Changes to a minibinder against dolichyl-phosphate beta-glucosyltransferase

Target, dolichyl-phosphate beta-glucosyltransferase: MARHSPGIQTSCSGICPKPSKTGEPRTTLDPRYSIVIPAYNESERLGASLEKVLSYVHAHNLDAEIIVVDDGSRDNTAEIIRSFAAKDPMLRLVENPGNRGKGYSVRNGVLNARGRIILFSDADLSSPIEEATKLFEALEGGADIAIGSRWLRAETQTQRQPLHRQLFGRIFNLMLRLTLGLQFADTQCGFKAFKQPAAQALFPLQRIERWGFDPEILFLARKLKFNVKEVPVAWGHSGGTRINPVVDGSRMFTEMLRVRWYDLTGKYAINTGAAQTAVVPNQNGPQV

Starting minibinder: SLADILKEAIDIFEEREELGPDEVDEELVERLEKLLRRLGIVILSVRPGEDDDGRPYVLVRFRLPDGEIIDFPFPAYYRKFYERAIERQNQ

Predicted starting complex, target first:
């Protein structure tokens, strides 16, 4: 829609003074919350998950949009999303240009989000969506970023191999400390919320398109000096064999080496207008 | 340089992912052993295990240059890769 192109004529289709011709919506039209849900081949679970998300939003009367990102699914995942979008205007589909990965999907959803607070959540709702209230409260309390941290291990220990899951978590955290200098108890929980300025500063810098994006974002958040708060959330393993924590964890190790390599070789464009000046390398920054 | 060391590590692991589960590339094993030796890291053991879904993995124990011992899980198809590296390390 032309904004100030009087060549054709100034008829602005009958819209009030200030149509959204620049893609910049009016603040009264922006939702307060955006809920981003990446999905890939989730046809069996997604319908139930979206019903729970919608129930949460309605029960709390949230001013929200729900953005479900389809990562080039091969099953009928996108069709399920379209059916929900047809019934509820707060929910919409965003499609990736093929199967690009969870990190790509979250970034795409977050960059499409218009909310002042942006949450992303796994499609399987391993953390119940109602736990989002805890993250929102942390942001209202002053944090720039709130990340879910799975419930205390003593109360969530699993079957006859609970020690393996506890051990893997400790080893993984050690790996993150050694490679990226991160000391969060749980970087991998797929349940995180951001104030819009933090999301707008971080997600354009993201380079990892797969599972390693979680610690990448937190590494950049520390480098840009955003306040990150870990929030205990309920967590339940949803079962299935879609994720192999050892295989995915070892691949993520390589991704963490790559994040450090990007940082050391100057591949992150930190001197953007959204970046804090304290992290510009020529200001006594920690690298380069 | 640290950037060069990181790049070599990245390349080694990416190249291992390109191999079949039972393939062993002895040149790649040699590069891993040389890299770990440069870093002062010693491979102590490779132990099999299974995750909660019954999928096999291997737990690799390392000694870091400061003497700290850590364990790290790898997919089961890394078993021969690390066992061969231990053999070269002990030469």
């Amino acid at each position: 829609m032309a904004r100030h192109s009087p060549g054709i004529q100034t008829s602005c289709s009958g819209i009030c003074p200030k149509p959204s011709k620049t893609g910049e919506p009016r603040t009264t039209l922006d939702p307060r919350y955006s809920i981003v849900i990446p999905a890939y081949n989730e046809s069996e679970r997604l319908g139930a998950s979206l019903e729970k998300v919608l129930s949460y939003v309605h029960a709390h009367n949230l001013d929200a949009e729900i953005i479900v990102v389809d990562d080039g699914s091969r099953d009928n995942t996108a069709e399920i999303i379209r059916s929900f979008a047809a019934k509820d205007p707060m929910l919409r589909l965003v499609e990736n240009p093929g199967n690009r990965g969870k990190g790509y999907s979250v970034r795409n959803g977050v960059l499409n989000a218009r909310g002042r607070i942006i949450l992303f959540s796994d499609a399987d709702l391993s953390s119940p969506i109602e736990e989002a209230t805890k993250l929102f409260e942390a942001l209202e309390g002053g944090a720039d970023i709130a990340i879910g941290s799975r419930w205390l291990r003593a109360e969530t220990q699993t079957q006859r191999q609970p020690l393996h899951r506890q051990l893997f978590g400790r080893i993984f955290n050690l790996m993150l400390r050694l490679t990226l200098g991160l000391q969060f108890a749980d970087t991998q929980c797929g349940f995180k919320a951001f104030k819009q300025p933090a999301a707008q500063a971080l997600f354009p810098l993201q380079r990892i398109e797969r599972w390693g994006f979680d610690p990448e974002i937190l590494f950049l958040a520390r480098k840009l000096k955003f306040n990150v708060k870990e929030v205990p959330v309920a967590w339940g393993h949803s079962g299935g064999t879609r994720i192999n924590p050892v295989v995915d964890g070892s691949r993520m190790f390589t991704e963490m080496l790559r994040v450090r390599w990007y940082d050391l070789t100057g591949k992150y464009a930190i001197n953007t207008g959204a970046a804090q000046t304290a992290v510009v390398p020529n200001q006594n920054g920690p690298q380069v | 340089s640290l950037a060069d060391i990181l790049k070599e590590a990245i390349d080694i692991f990416e190249e291992r992912e390109e191999l079949g589960p039972d393939e062993v590339d002895e040149e790649l094993v040699e590069r891993l052993e040389k890299l770990l030796r440069r870093l002062g890291i010693v491979i102590l053991s490779v132990r099999p295990g299974e995750d909660d879904d019954g999928r096999p993995y291997v737990l690799v124990r390392f000694r870091l240059p400061d003497g700290e011992i850590i364990d790290f899980p790898f997919p089961a198809y890394y078993r021969k890769f690390y066992e061969r590296a231990i053999e070269r390390q002990n030469q």

Every structure and binding effect described here was predicted by computation rather than measured.

Mutant 1. R16H+E68M changed the starting design in helix 1 and strand 3, where neither R16 nor E68 had a lasting contact with the target. Predicted affinity improved, and this mutant became the current lead. H16 and M68 made no consistent contact either, but elsewhere binder E14 now rested against target T254, and binder F72 against target S250. The changes may have acted indirectly, by adjusting how the binder sat on the target, although their separate contributions could not be told apart. Both were carried forward.

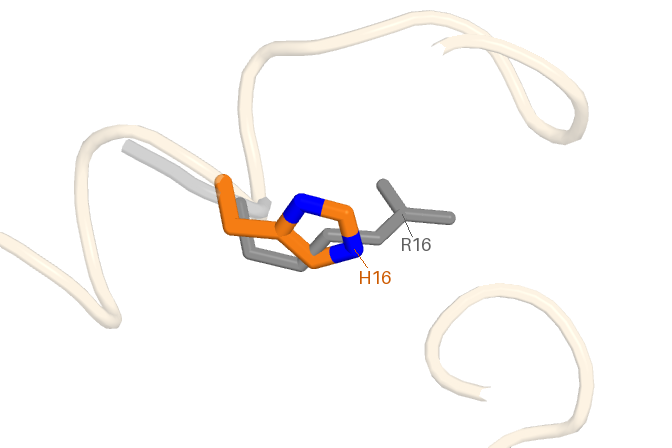
R16H, with no target residue near enough to draw; close-ups show the old side chain in gray, the new one in orange and any target residues in blue. In every panel, a dashed line is a polar contact in that particular model; some don't hold up in repeat predictions, and the text doesn't count them.

Mutant 2. E17N replaced a helix 1 glutamate that formed a salt bridge with target R251 in the current lead. Modelled binding was greatly diminished by it. N17 only grazed R251, and binder F72 lost its contact with target S250, while new contacts appeared between binder F13 and target L257 and between binder D51 and target H164. Asparagine is neutral and shorter than glutamate, so it probably lacked both the charge and the reach to hold the arginine. The contacts gained elsewhere evidently did not compensate.

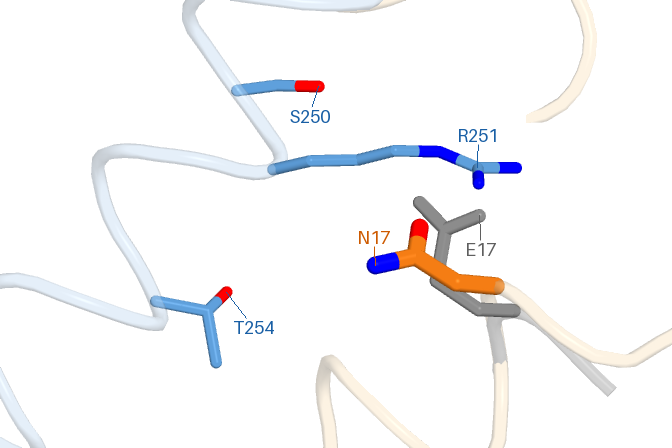
E17N beside target residues S250, R251 and T254.

Mutant 3. E14Q altered the glutamate one helical turn earlier, which lay against target T254 and formed a salt bridge with target R258. The prediction amounted to a setback from the current lead. Q14 kept only a faint contact with R258, and binder D52 lost its packing against target P162. Glutamine is nearly the same size as glutamate and can still form hydrogen bonds, so the result pointed to the negative charge as the useful property at this position.

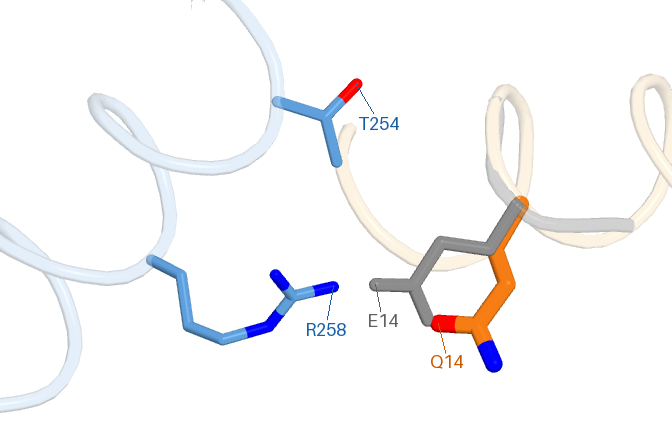
E14Q with target residues T254 and R258.

Mutant 4. K7E+E17Q changed two residues of helix 1: K7, which lay against target W261, and E17, the partner of target R251. Predicted affinity fell far below that of the current lead. E7 still rested on W261, but Q17 made no salt bridge and merely brushed target T254, and binder F72 came away from target S250. The missing salt bridge was a likely cause, given the similar result of E17N alone. Whether reversing the charge at position 7 added to the cost could not be determined.

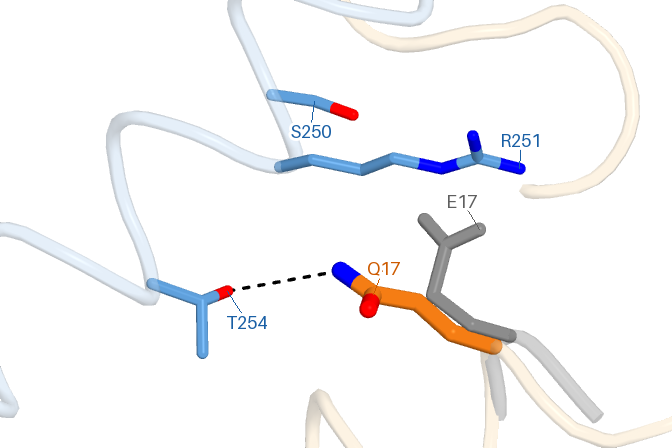
The E17Q change near target residues S250, R251 and T254.

Mutant 5. R55E+Y77R was examined next. R55, in strand 2, donated a hydrogen bond to the backbone of target I243 and leaned on target N244, while Y77, in helix 3, only skimmed target V247 and R251. Computed binding was much weakened by the pair. E55 retained just a trace of contact with N244, R77 found no regular partner, and binder F72 lost target S250. Arginine can donate a hydrogen bond to a backbone carbonyl, whereas a charged glutamate cannot. That made R55E the likelier cause, although Y77R could have contributed.

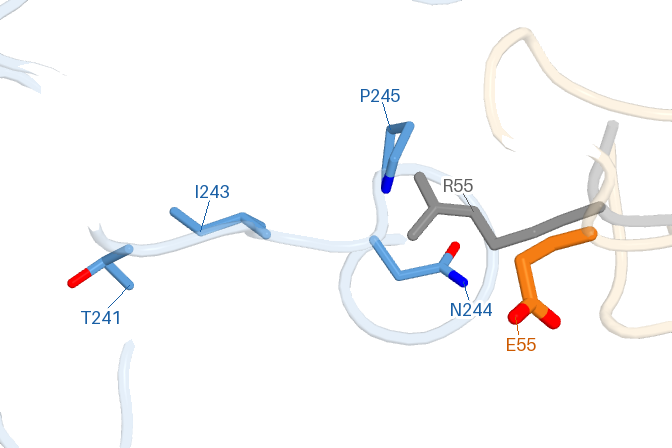
R55E alongside target residues T241, I243, N244 and P245.

Mutant 6. E14K put a lysine in place of the helix 1 glutamate that touched target T254 and paired with target R258. In sum, it was a large predicted setback. The mutant could not be placed reliably on the target, so its contacts could not be read. A positive side chain facing R258 would be expected to turn attraction into repulsion. This fitted the order of the results at position 14, where removing the negative charge hurt and reversing it hurt more.

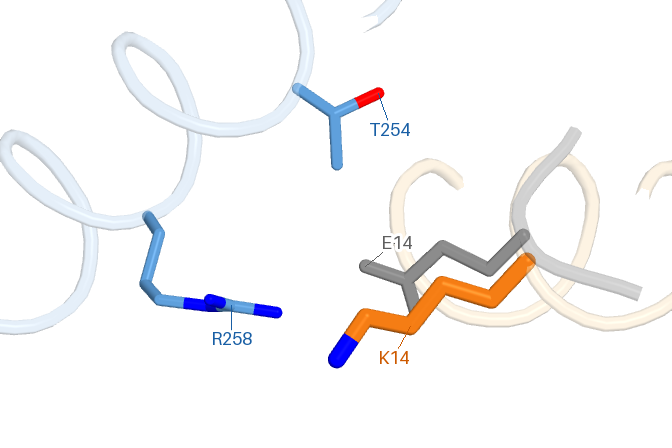
E14K next to target residues T254 and R258.

Mutant 7. I70L exchanged a strand 3 isoleucine, which sat against target L174, for its isomer leucine. Predicted affinity stayed about level with the current lead, and the change was not carried forward. L70 made only glancing contact with L174. Since this packing could loosen at no clear cost, it probably contributed little to the interface, though a swap between such similar residues said little about what else the position would accept.

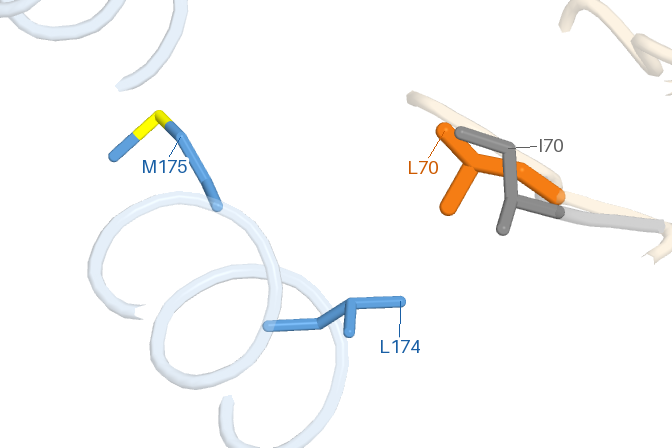
I70L with target residues L174 and M175.

Mutant 8. E17Q+R55E replaced both the helix 1 glutamate paired with target R251 and the strand 2 arginine that met the target loop at I243 and N244. Binding was predicted to be sharply reduced. Q17 only brushed target S250 and T254, and E55 scarcely reached N244. Binder F13 gained a contact with target L257, but binder L6, D52 and F72 lost theirs with target L257, P162 and S250, respectively. Removing polar anchors on both the helix and the strand probably loosened the wider interface, though the share of each change was unknown.

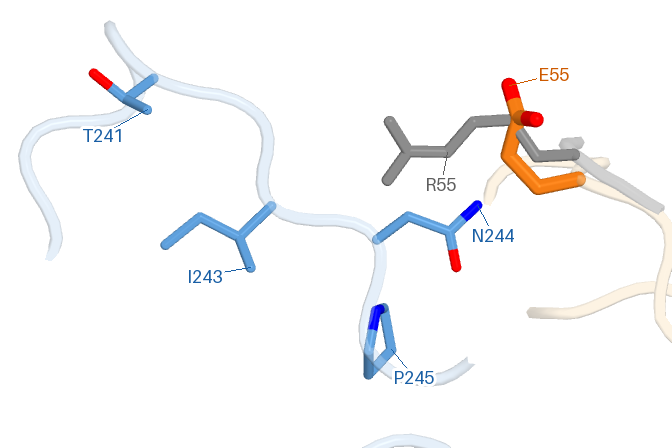
The R55E change near target residues T241, I243, N244 and P245.

Mutant 9. I10L changed a helix 1 isoleucine nestled among target L257, R258 and W261. The computed result was a major setback. No dependable bound arrangement emerged, so there were no new contacts to explain it. Isoleucine branches at its beta carbon and leucine one carbon farther out, and a snug site may accept only the first shape. The same exchange had been about neutral at position 70, which showed that a seemingly conservative change has to be judged by its surroundings.

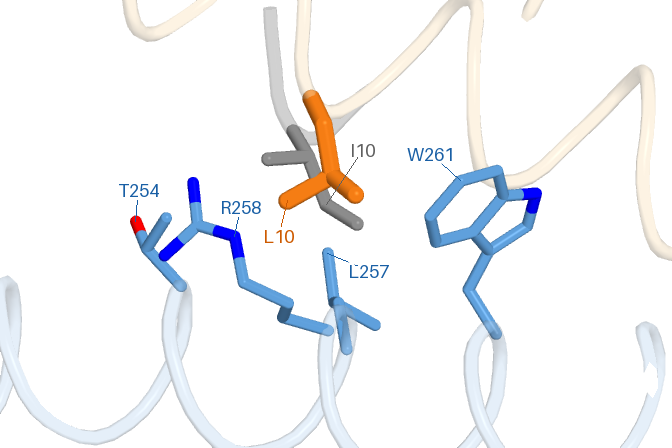
I10L among target residues T254, L257, R258 and W261.

Mutant 10. R55L placed a leucine in strand 2, where arginine had hydrogen bonded to the backbone of target I243 and rested on target N244. Modelled affinity was lower than that of the current lead. L55 made no such hydrogen bond and had only marginal contact with N244. As a single change, it showed that position 55 mattered in its own right. Leucine offers hydrocarbon surface but lacks arginine's length and hydrogen-bonding tip, which were probably what suited this target loop.

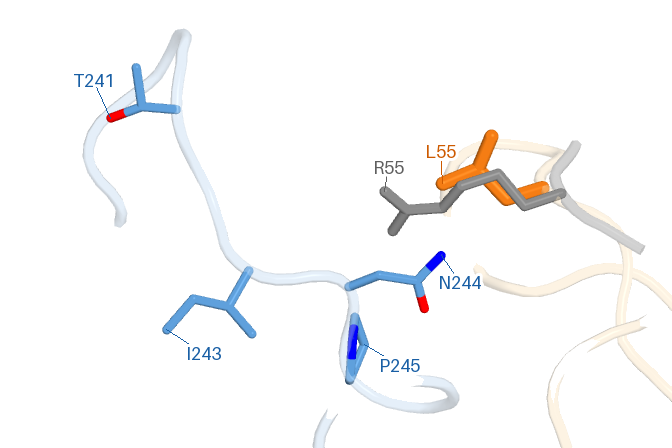
R55L beside target residues T241, I243, N244 and P245.

Mutant 11. Here E17Y+P73G was examined. E17 in helix 1 had paired with target R251, and P73 in strand 3 had fitted against target F168, I171 and V246. Predicted binding was severely diminished. The position of the mutant on the target was too uncertain to yield contacts. Tyrosine could not replace the charge of E17, while glycine would remove the proline ring from a hydrophobic patch and make the backbone more flexible. Either change, or both, might have been responsible.

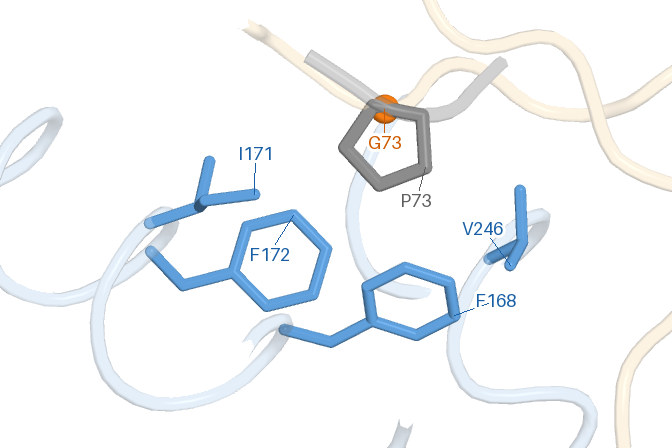
P73G, with the mutant laid onto the current lead's pose, near target residues F168, I171, F172 and V246.

Mutant 12. K7I replaced the helix 1 lysine that lay against target W261. Overall, the prediction was a large step backward. The mutant gave no trustworthy model of the complex, leaving the reason uncertain. Lysine's flexible chain can lie along a tryptophan ring while its charged end stays in water, and glutamate had also kept this contact in mutant 4. Isoleucine is bulkier near the backbone and may have been unable to do the same, despite being more hydrophobic.

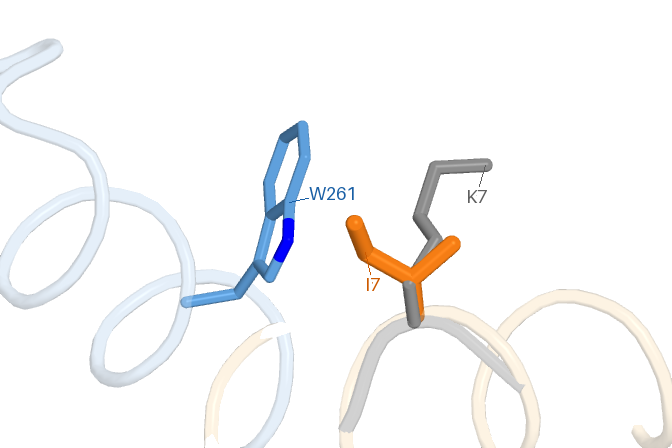
K7I, with the mutant superimposed on the current lead's pose, beside target residue W261.

Mutant 13. E17N+R55N put asparagine at the helix 1 position that paired with target R251 and at the strand 2 position that engaged target I243 and N244. Computed affinity dropped steeply relative to the current lead. N17 had no persistent contact, N55 only grazed N244, and binder F72 lost its packing against target S250. E17N alone had already caused a large decline, so the cost of R55N could not be separated. Although asparagine can donate hydrogen bonds, it appeared too short to reach the backbone of I243.

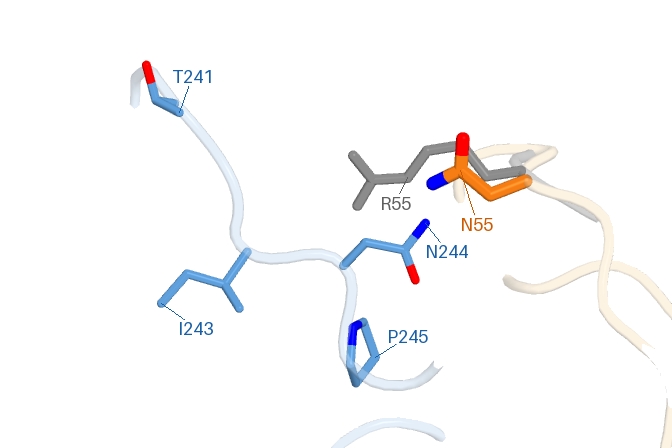
R55N with target residues T241, I243, N244 and P245.

Mutant 14. F74R changed a strand 3 phenylalanine that only lightly touched target V246 and S250. Modelled binding was enhanced by it, and this mutant became the current lead, adding F74R to R16H+E68M. R74 formed a hydrogen bond with S250, while binder F72 gave up contacts with target I171 and S250, and binder D52 lost target P162. The phenyl ring had apparently contributed little, and a long side chain with a polar tip probably suited the serine hydroxyl well enough to outweigh the packing lost elsewhere.

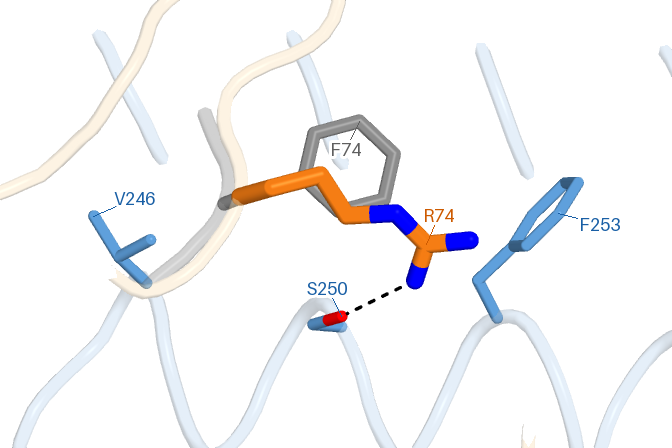
F74R near target residues V246, S250 and F253.

Mutant 15. E17N+Y57F, made on the lead that now carried R74, changed the helix 1 partner of target R251 and a strand 2 tyrosine lying against target F168 and V246. The pair added up to a large predicted setback. F57 kept the tyrosine's packing, but N17 hardly reached R251. The backbones of binder D52 and P73 gained hydrogen bonds to target H164 and S250, respectively, while binder R55 lost its bond to target I243 and binder P75 came away from S250. The broken salt bridge was again the likeliest cause, although a cost from removing the tyrosine hydroxyl could not be excluded.

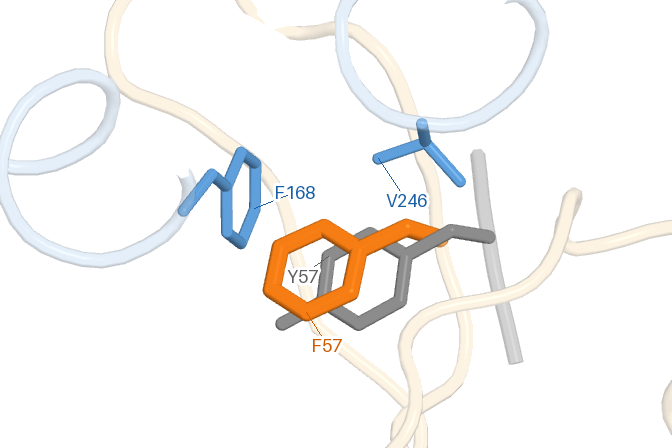
Y57F beside target residues F168 and V246.

The best design overall was mutant 14, carrying R16H+E68M+F74R. It was predicted to bind better than the starting design, and its interface was modelled with confidence.

Final minibinder: SLADILKEAIDIFEEHEELGPDEVDEELVERLEKLLRRLGIVILSVRPGEDDDGRPYVLVRFRLPDGMIIDFPRPAYYRKFYERAIERQNQ

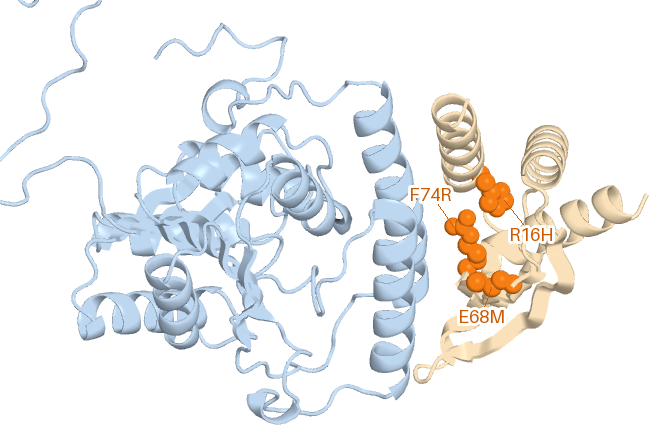
The whole final complex, with the target in pale blue, the binder in pale orange and the side chains that differ from the start as orange spheres.

The predictions favored a binder that combined closely fitted hydrophobic packing with well-placed polar anchors. Along helix 1, binder L2, L6, K7, I10 and F13 covered the target surface around L257, W261 and L264. Position 10 preferred isoleucine to leucine, and position 7 preferred flexible lysine to isoleucine. Farther along, positions 14 and 17 called for glutamates to pair with target R258 and R251, and every mutant that gave up either one fared worse.

On the binder's strands and an adjoining loop, Y57, F72, P73 and P75 presented aromatic and proline rings to target F168, I171, M175, V246, V247 and F253, although none of them was changed on its own. Long hydrogen-bond donors were favored beside them, with R55 reaching the backbone of target I243 and R74 reaching target S250. H16 and M68 were favored as a pair despite making no steady contact, and position 70 accepted leucine about as well as isoleucine.

For this target, the predictions argued against neutralizing or reversing the glutamates at 14 and 17, shortening R55, or assuming that any hydrophobic residue would fit near target W261. They favored keeping those contacts and seeking gains at positions that touched the target lightly or not at all.